Biochemist: The target is a CheX-like chemotaxis phosphatase domain from Planctomycetaceae: MTEPYASPSAWIIPFCDAATEVFLCMLQATCQIQSIRPPDSAPPLESITIAIDLTGTAPGRVILSVAESVADQFVERLTGFGAEGDLGLLRDIVGEVANMVAGSGKGNLPQLGFLIGTPRQLTAEEFINLSANWPLRQTATLETSFGLCLLDVSWNFQFATPSADTPLPETV

The starting design is a 69-residue minibinder: MKEEFKRILREFGVNLPSSELDAMFDTFSRLLGEEVMREFMEFLRKEPPSSEREVTEAFLIFAVEKQRQ

Where do they meet?

Structural biologist: Binder helix 4 lies across a largely hydrophobic target surface that includes W11, L112, L136, W155 and F157, while helix 2 meets the target's loop residue F159. All the structures and binding effects here are computed, not measured.

Biochemist: Take L60K. The binder's L60, in helix 4, packs against target W11, L136, W155 and F157. Is the variant worth synthesizing for tighter binding?

Structural biologist: No, it's predicted to bind worse, and no reliable pose emerges. Burying a charge among those greasy side chains is likely costly.

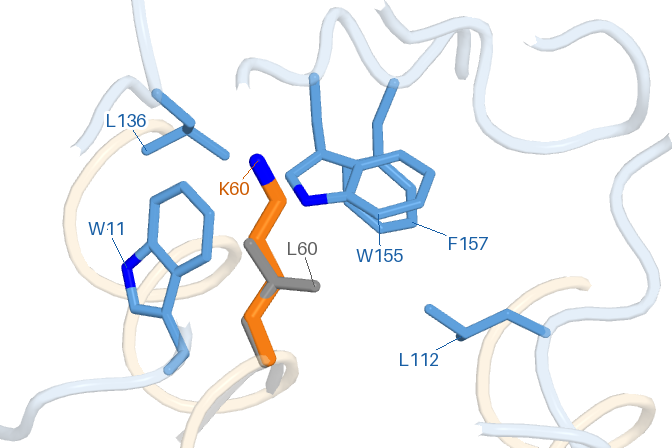
L60K overlaid on the earlier pose near W11, L136, W155 and F157, with the old side chain gray, the new one orange and target residues blue. Throughout, dashed lines are the polar contacts of just the one model drawn; only those that persist from model to model count as bonds in the text.

Biochemist: Do E57D and L60S together leave affinity intact? Both sit in helix 4, where the original residues touch target L136.

Structural biologist: No, predicted affinity drops, and the placement becomes uncertain. Serine would leave leucine's space largely empty, though the shorter aspartate may contribute too.

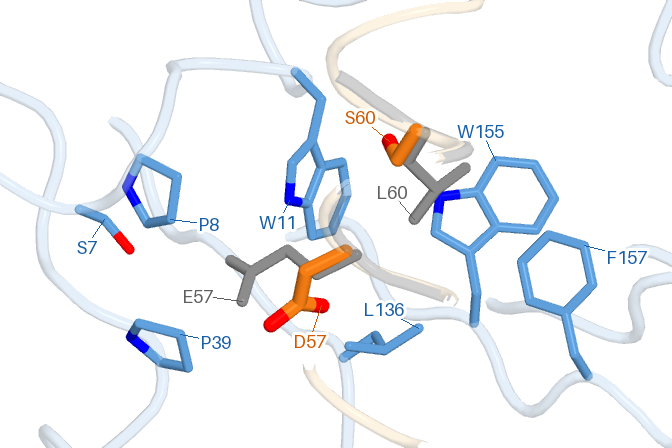
E57D and L60S overlaid on the earlier pose near target W11, L136, W155 and F157.

Biochemist: Is T27V with I61E an improvement? T27 in helix 2 rests on target F159, and I61 in helix 4 on target S9.

Structural biologist: No, it's a predicted step backward, with no dependable pose. Valine removes a hydroxyl and glutamate adds a charge at the interface, but their effects can't be separated.

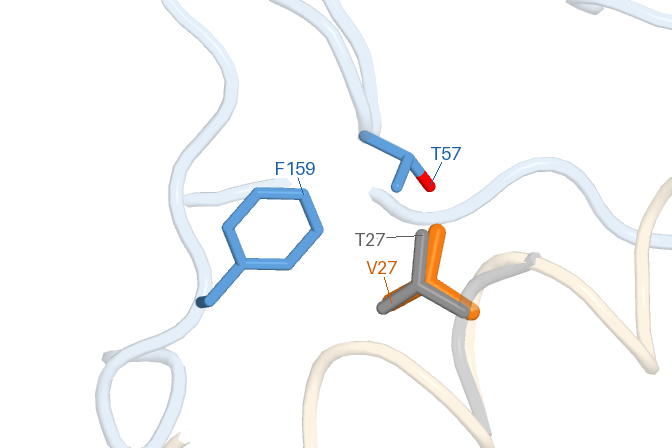
T27V overlaid on the earlier pose beside target T57 and F159.

Biochemist: Would L31R with E52D be worth making? L31 in helix 2 contacts target L112, and E52 in helix 4 grazes target F159.

Structural biologist: No, its computed binding is weaker, and the model can't place it confidently. Arginine may suit a leucine neighbor poorly, though either substitution could be responsible.

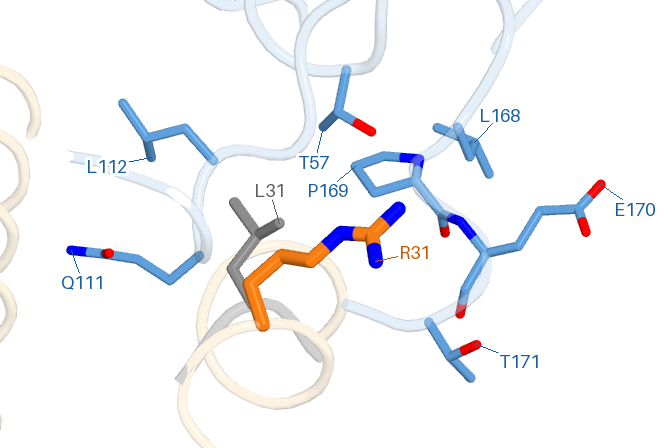
L31R overlaid on the earlier pose near target T57, Q111 and L112.

Biochemist: E20, in helix 2, only brushes target F159. Does E20D preserve affinity?

Structural biologist: Yes, predicted affinity is about the same. Aspartate brushes F159 too, so shortening the acid presumably sacrifices little. It isn't carried forward.

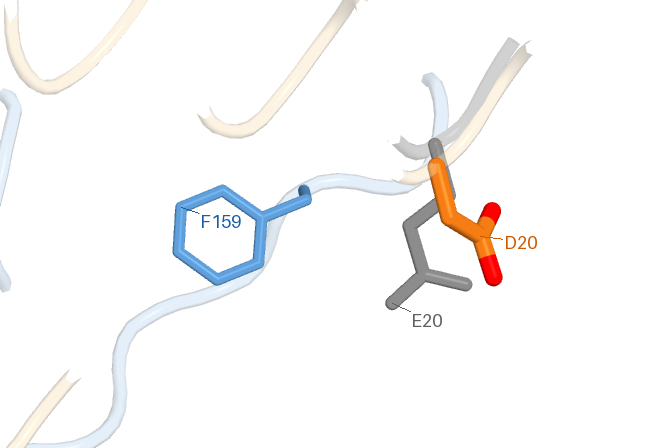
E20D beside target F159.

Biochemist: Is E57V alone an improvement? The glutamate leans on target L136.

Structural biologist: No, the prediction worsens and gives no trustworthy pose. A hydrophobic neighbor doesn't guarantee that valine will fit. It may lack glutamate's reach, and it is less comfortable in a helix.

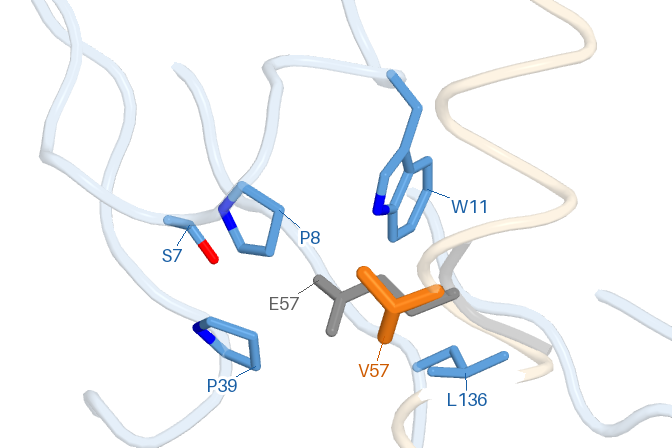
E57V overlaid on the earlier pose near target P8, W11 and L136.

Biochemist: Should I synthesize E20L with F59R? E20 has its marginal contact with target F159, while F59 in helix 4 packs against target L112 and F157.

Structural biologist: No, weaker binding is expected, with no settled pose. Exchanging an aromatic ring for a charge against that nonpolar surface is the likelier cause, but E20L isn't cleared.

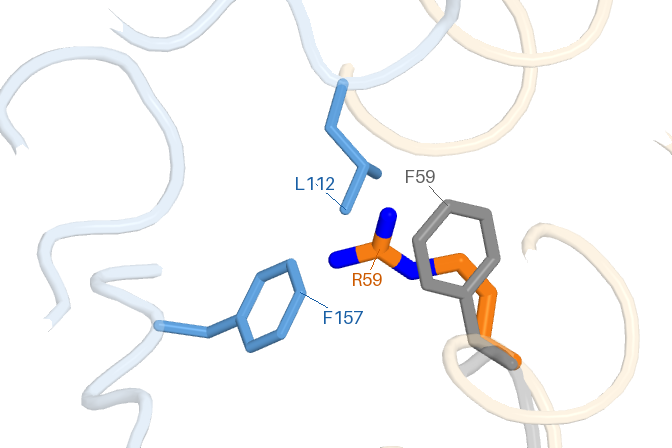
F59R overlaid on the earlier pose beside target L112 and F157.

Biochemist: Does affinity survive E52Y with A63L? In helix 4, E52 skims target F159, and A63 has a backbone hydrogen bond with target Q111.

Structural biologist: No, computed affinity falls, and the complex is poorly defined. Both side chains grow, so crowding is plausible at either position.

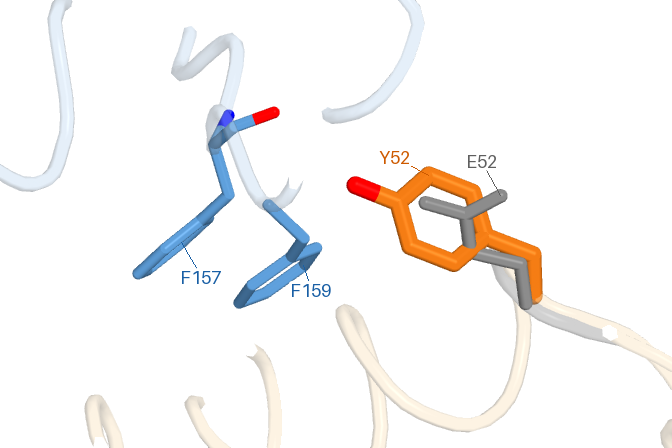
E52Y overlaid on the earlier pose near target F157 and F159.

Biochemist: Does F59H improve on the phenylalanine that lies against target L112 and F157?

Structural biologist: No, it's a step backward in the prediction, without a convincing pose. Histidine keeps a ring but is smaller and more polar. Taken with the arginine variant, that suggests this position needs hydrophobic bulk.

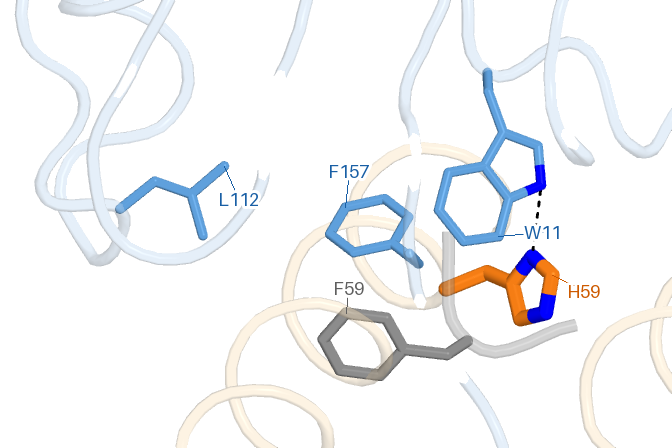
F59H near target W11, L112 and F157.

Biochemist: E65, in helix 4, makes only glancing contact with target S9. Is E65Y worth making?

Structural biologist: No, it's expected to bind worse, and its position on the target is unresolved. So slight an original contact doesn't explain the loss.

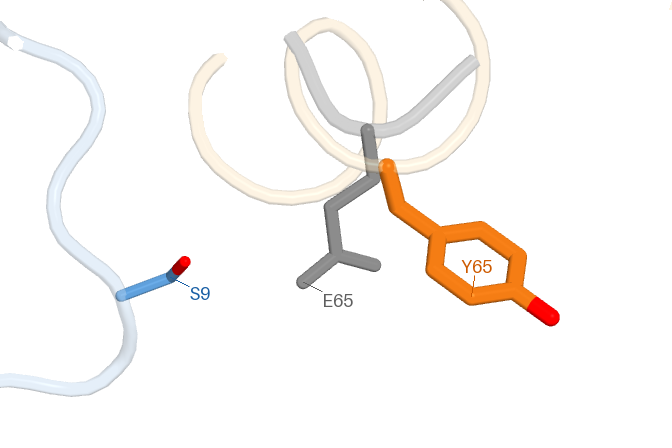
E65Y overlaid on the earlier pose beside target S9.

Biochemist: Do S50T and A63I leave affinity intact? S50 is in a loop with no consistent target contact, and A63 has that backbone hydrogen bond with target Q111.

Structural biologist: Predicted affinity actually increases, so this becomes the working design. I63 packs against target L109 and L112, while T50 still makes no lasting contact. The binder's R68 loses a salt bridge to target D17. The added hydrophobic packing is a plausible explanation, though neither substitution is isolated. Leucine here came paired with E52Y, so it offers no clean comparison.

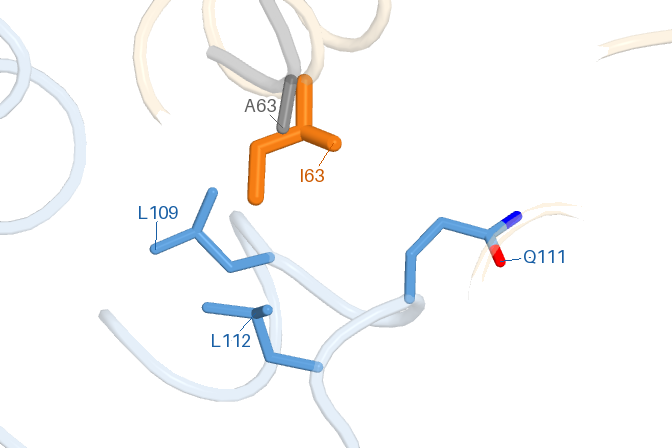
A63I beside target L109, Q111 and L112.

Biochemist: Is E20Q an improvement on that working design? The glutamate still just grazes target F159.

Structural biologist: Yes, a predicted improvement, and it's kept. Q20 packs against F159, as does the binder's E52, although its R53 loses a hydrogen bond to the target's P135 backbone. A neutral amide may settle beside the ring more easily than either acid.

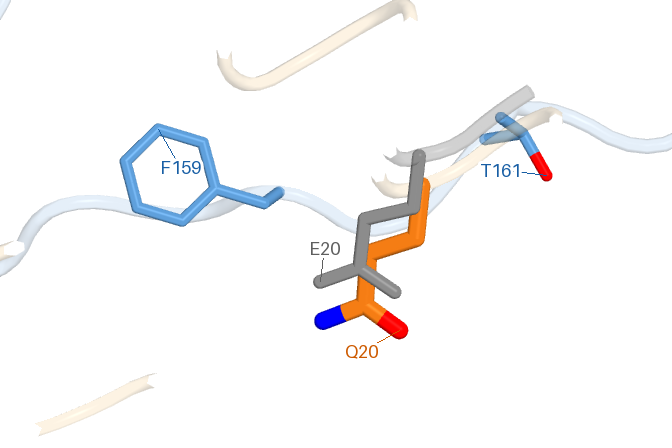
E20Q near target F159 and T161.

Biochemist: M24 in helix 2 also packs against target F159. Is M24F worth synthesizing?

Structural biologist: No, it's predicted to bind far worse. F24 still touches F159, but the binder's Q20 and E52 both lose their packing there. The rigid ring probably disrupts a fit that flexible methionine accommodates.

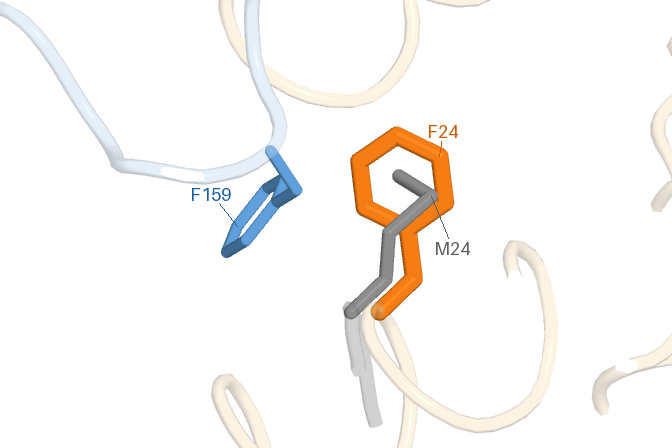
M24F beside target F159.

Biochemist: I61 now rests on target P8 and S9. Does I61G leave affinity intact?

Structural biologist: Yes, computed affinity is essentially unchanged. Glycine only skims target S9 and W11, so the isoleucine's packing seems to contribute little. With no gain, I61 stays.

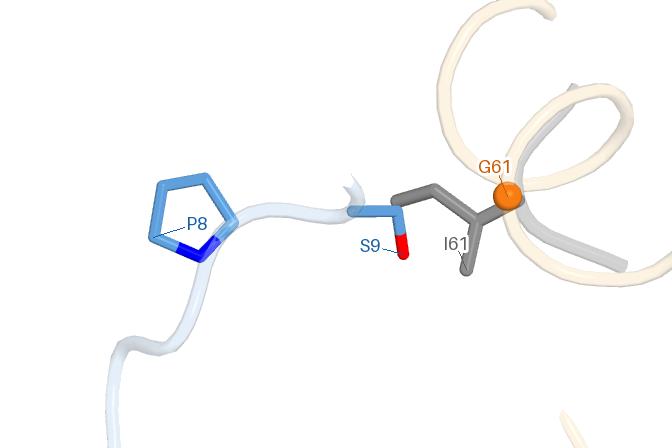
I61G near target P8 and S9.

Biochemist: Is L31R by itself an improvement? In the working design, L31 contacts target T57.

Structural biologist: No, it's a predicted step backward. Arginine hydrogen-bonds to target T57 and the Q111 backbone and packs against Q111 and L112, while the binder's R53 gains contact with target P135. Those additions may not repay the cost of stripping water from a charged group.

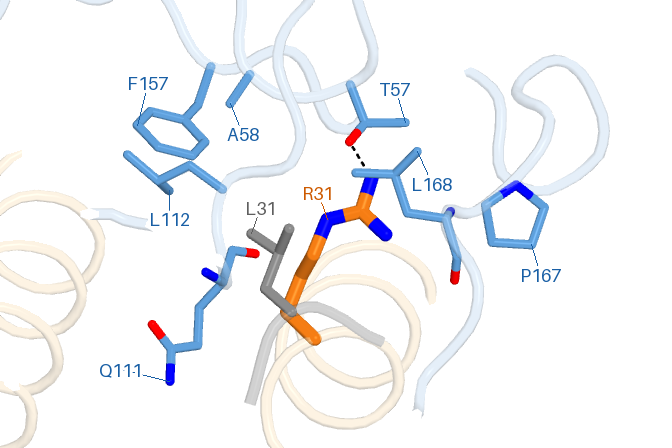
L31R near target T57, A58, Q111 and L112.

Biochemist: Q67, near the end of helix 4, lies against target N108 and P110. Would Q67N be worth making?

Structural biologist: Yes, likely worth it, as predicted binding improves, and it joins the working design. N67 hydrogen-bonds to target Q111 and the N108 backbone, although the binder's I63 loses contact with target L109. The shorter side chain seems to put its amide where those partners can use it.

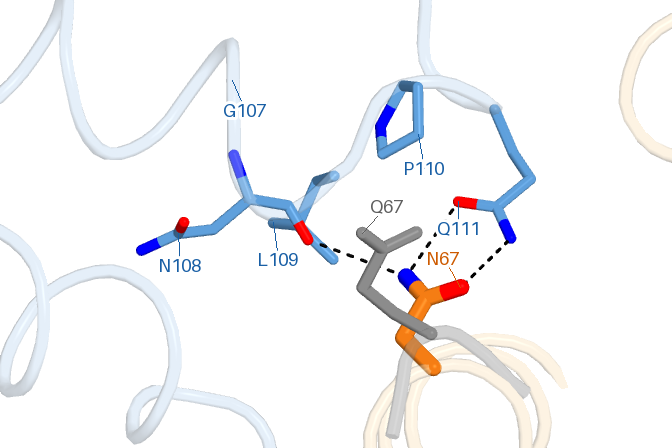
Q67N beside target N108, P110 and Q111.

Biochemist: Does L60W preserve affinity? The leucine still sits among target W11, L136, W155 and F157.

Structural biologist: No, predicted affinity falls sharply, and no credible pose remains. Tryptophan is probably too large. Alongside the lysine and serine variants, this suggests a pocket that selects for size as well as hydrophobicity.

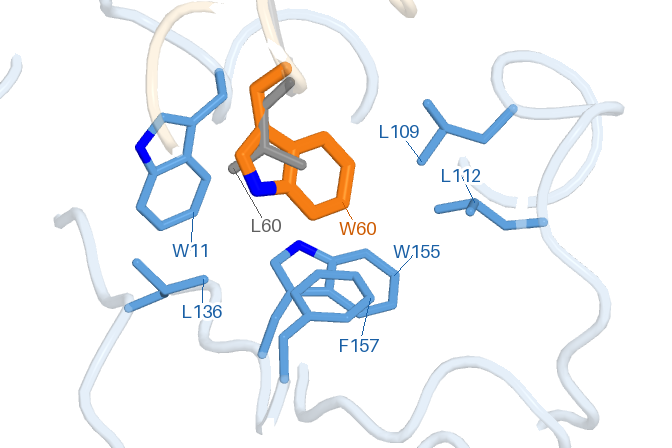
L60W overlaid on the earlier pose among target W11, L136, W155 and F157.

Biochemist: Is A23G with T27I an improvement? Both original residues, in helix 2, pack against target F159.

Structural biologist: Yes, a predicted improvement, and both are kept. I27 reaches target T57 and F157 as well as F159, while G23 hardly touches F159. The binder's L31 gains packing on target L112, but Q20 loses its packing on F159, and binder E57 loses a hydrogen bond to target W11. Isoleucine may fill the space better, with glycine making room, but the credit can't be divided. The earlier valine came with I61E, so it settles nothing about size.

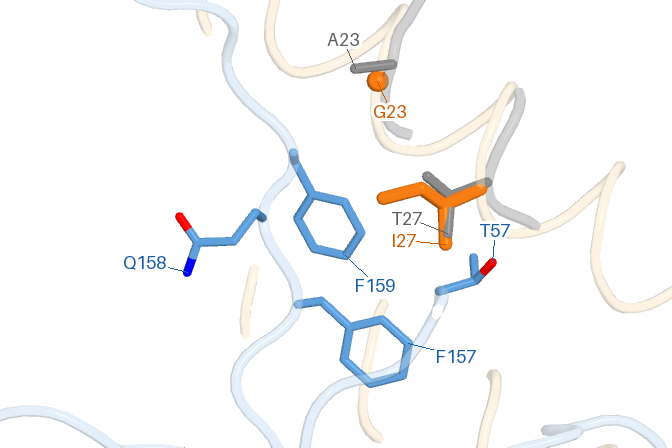
A23G and T27I near target T57, F157, Q158 and F159.

Biochemist: Which design is best overall?

Structural biologist: That one, carrying E20Q, A23G, T27I, S50T, A63I and Q67N: MKEEFKRILREFGVNLPSSQLDGMFDIFSRLLGEEVMREFMEFLRKEPPTSEREVTEAFLIFIVEKNRQ

It's predicted to bind far better than the starting design, with a confidently modelled interface in which Q20 now rests on target A160.

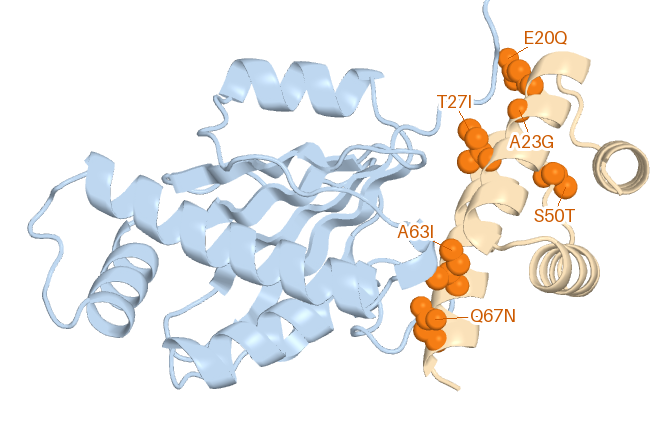
The final complex, with the target pale blue, the binder pale orange and side chains that differ from the start shown as orange spheres.

Biochemist: So what does this target want from a binder?

Structural biologist: The predictions favor a closely fitted hydrophobic face. On binder helix 4, that means leucine at 60 among target W11, L136, W155 and F157, and phenylalanine at 59 against target L112 and F157. Isoleucine at 63 adds packing on target L112, though its support comes from a paired substitution. The binder's T56 and V64 extend this face but are never varied.

On helix 2, the predictions favor flexible methionine at 24 against target F159, alongside the unvaried F28, and leucine at 31 against target T57 and L112. Isoleucine at 27 is favored in combination with glycine at 23. Around the edges, neutral amides do well, with glutamine at 20 and a short, hydrogen-bonding asparagine at 67. Position 61 tolerates losing its side chain.

The predictions argue against charge at 31 or 60, polar replacements at 59, bulky aromatics at 24 or 60, and exchanging the glutamates at 57 and 65 for valine and tyrosine, respectively. Extra bulk or extra hydrogen bonds appear to help only where the side chain also suits the shape and polarity of its surroundings.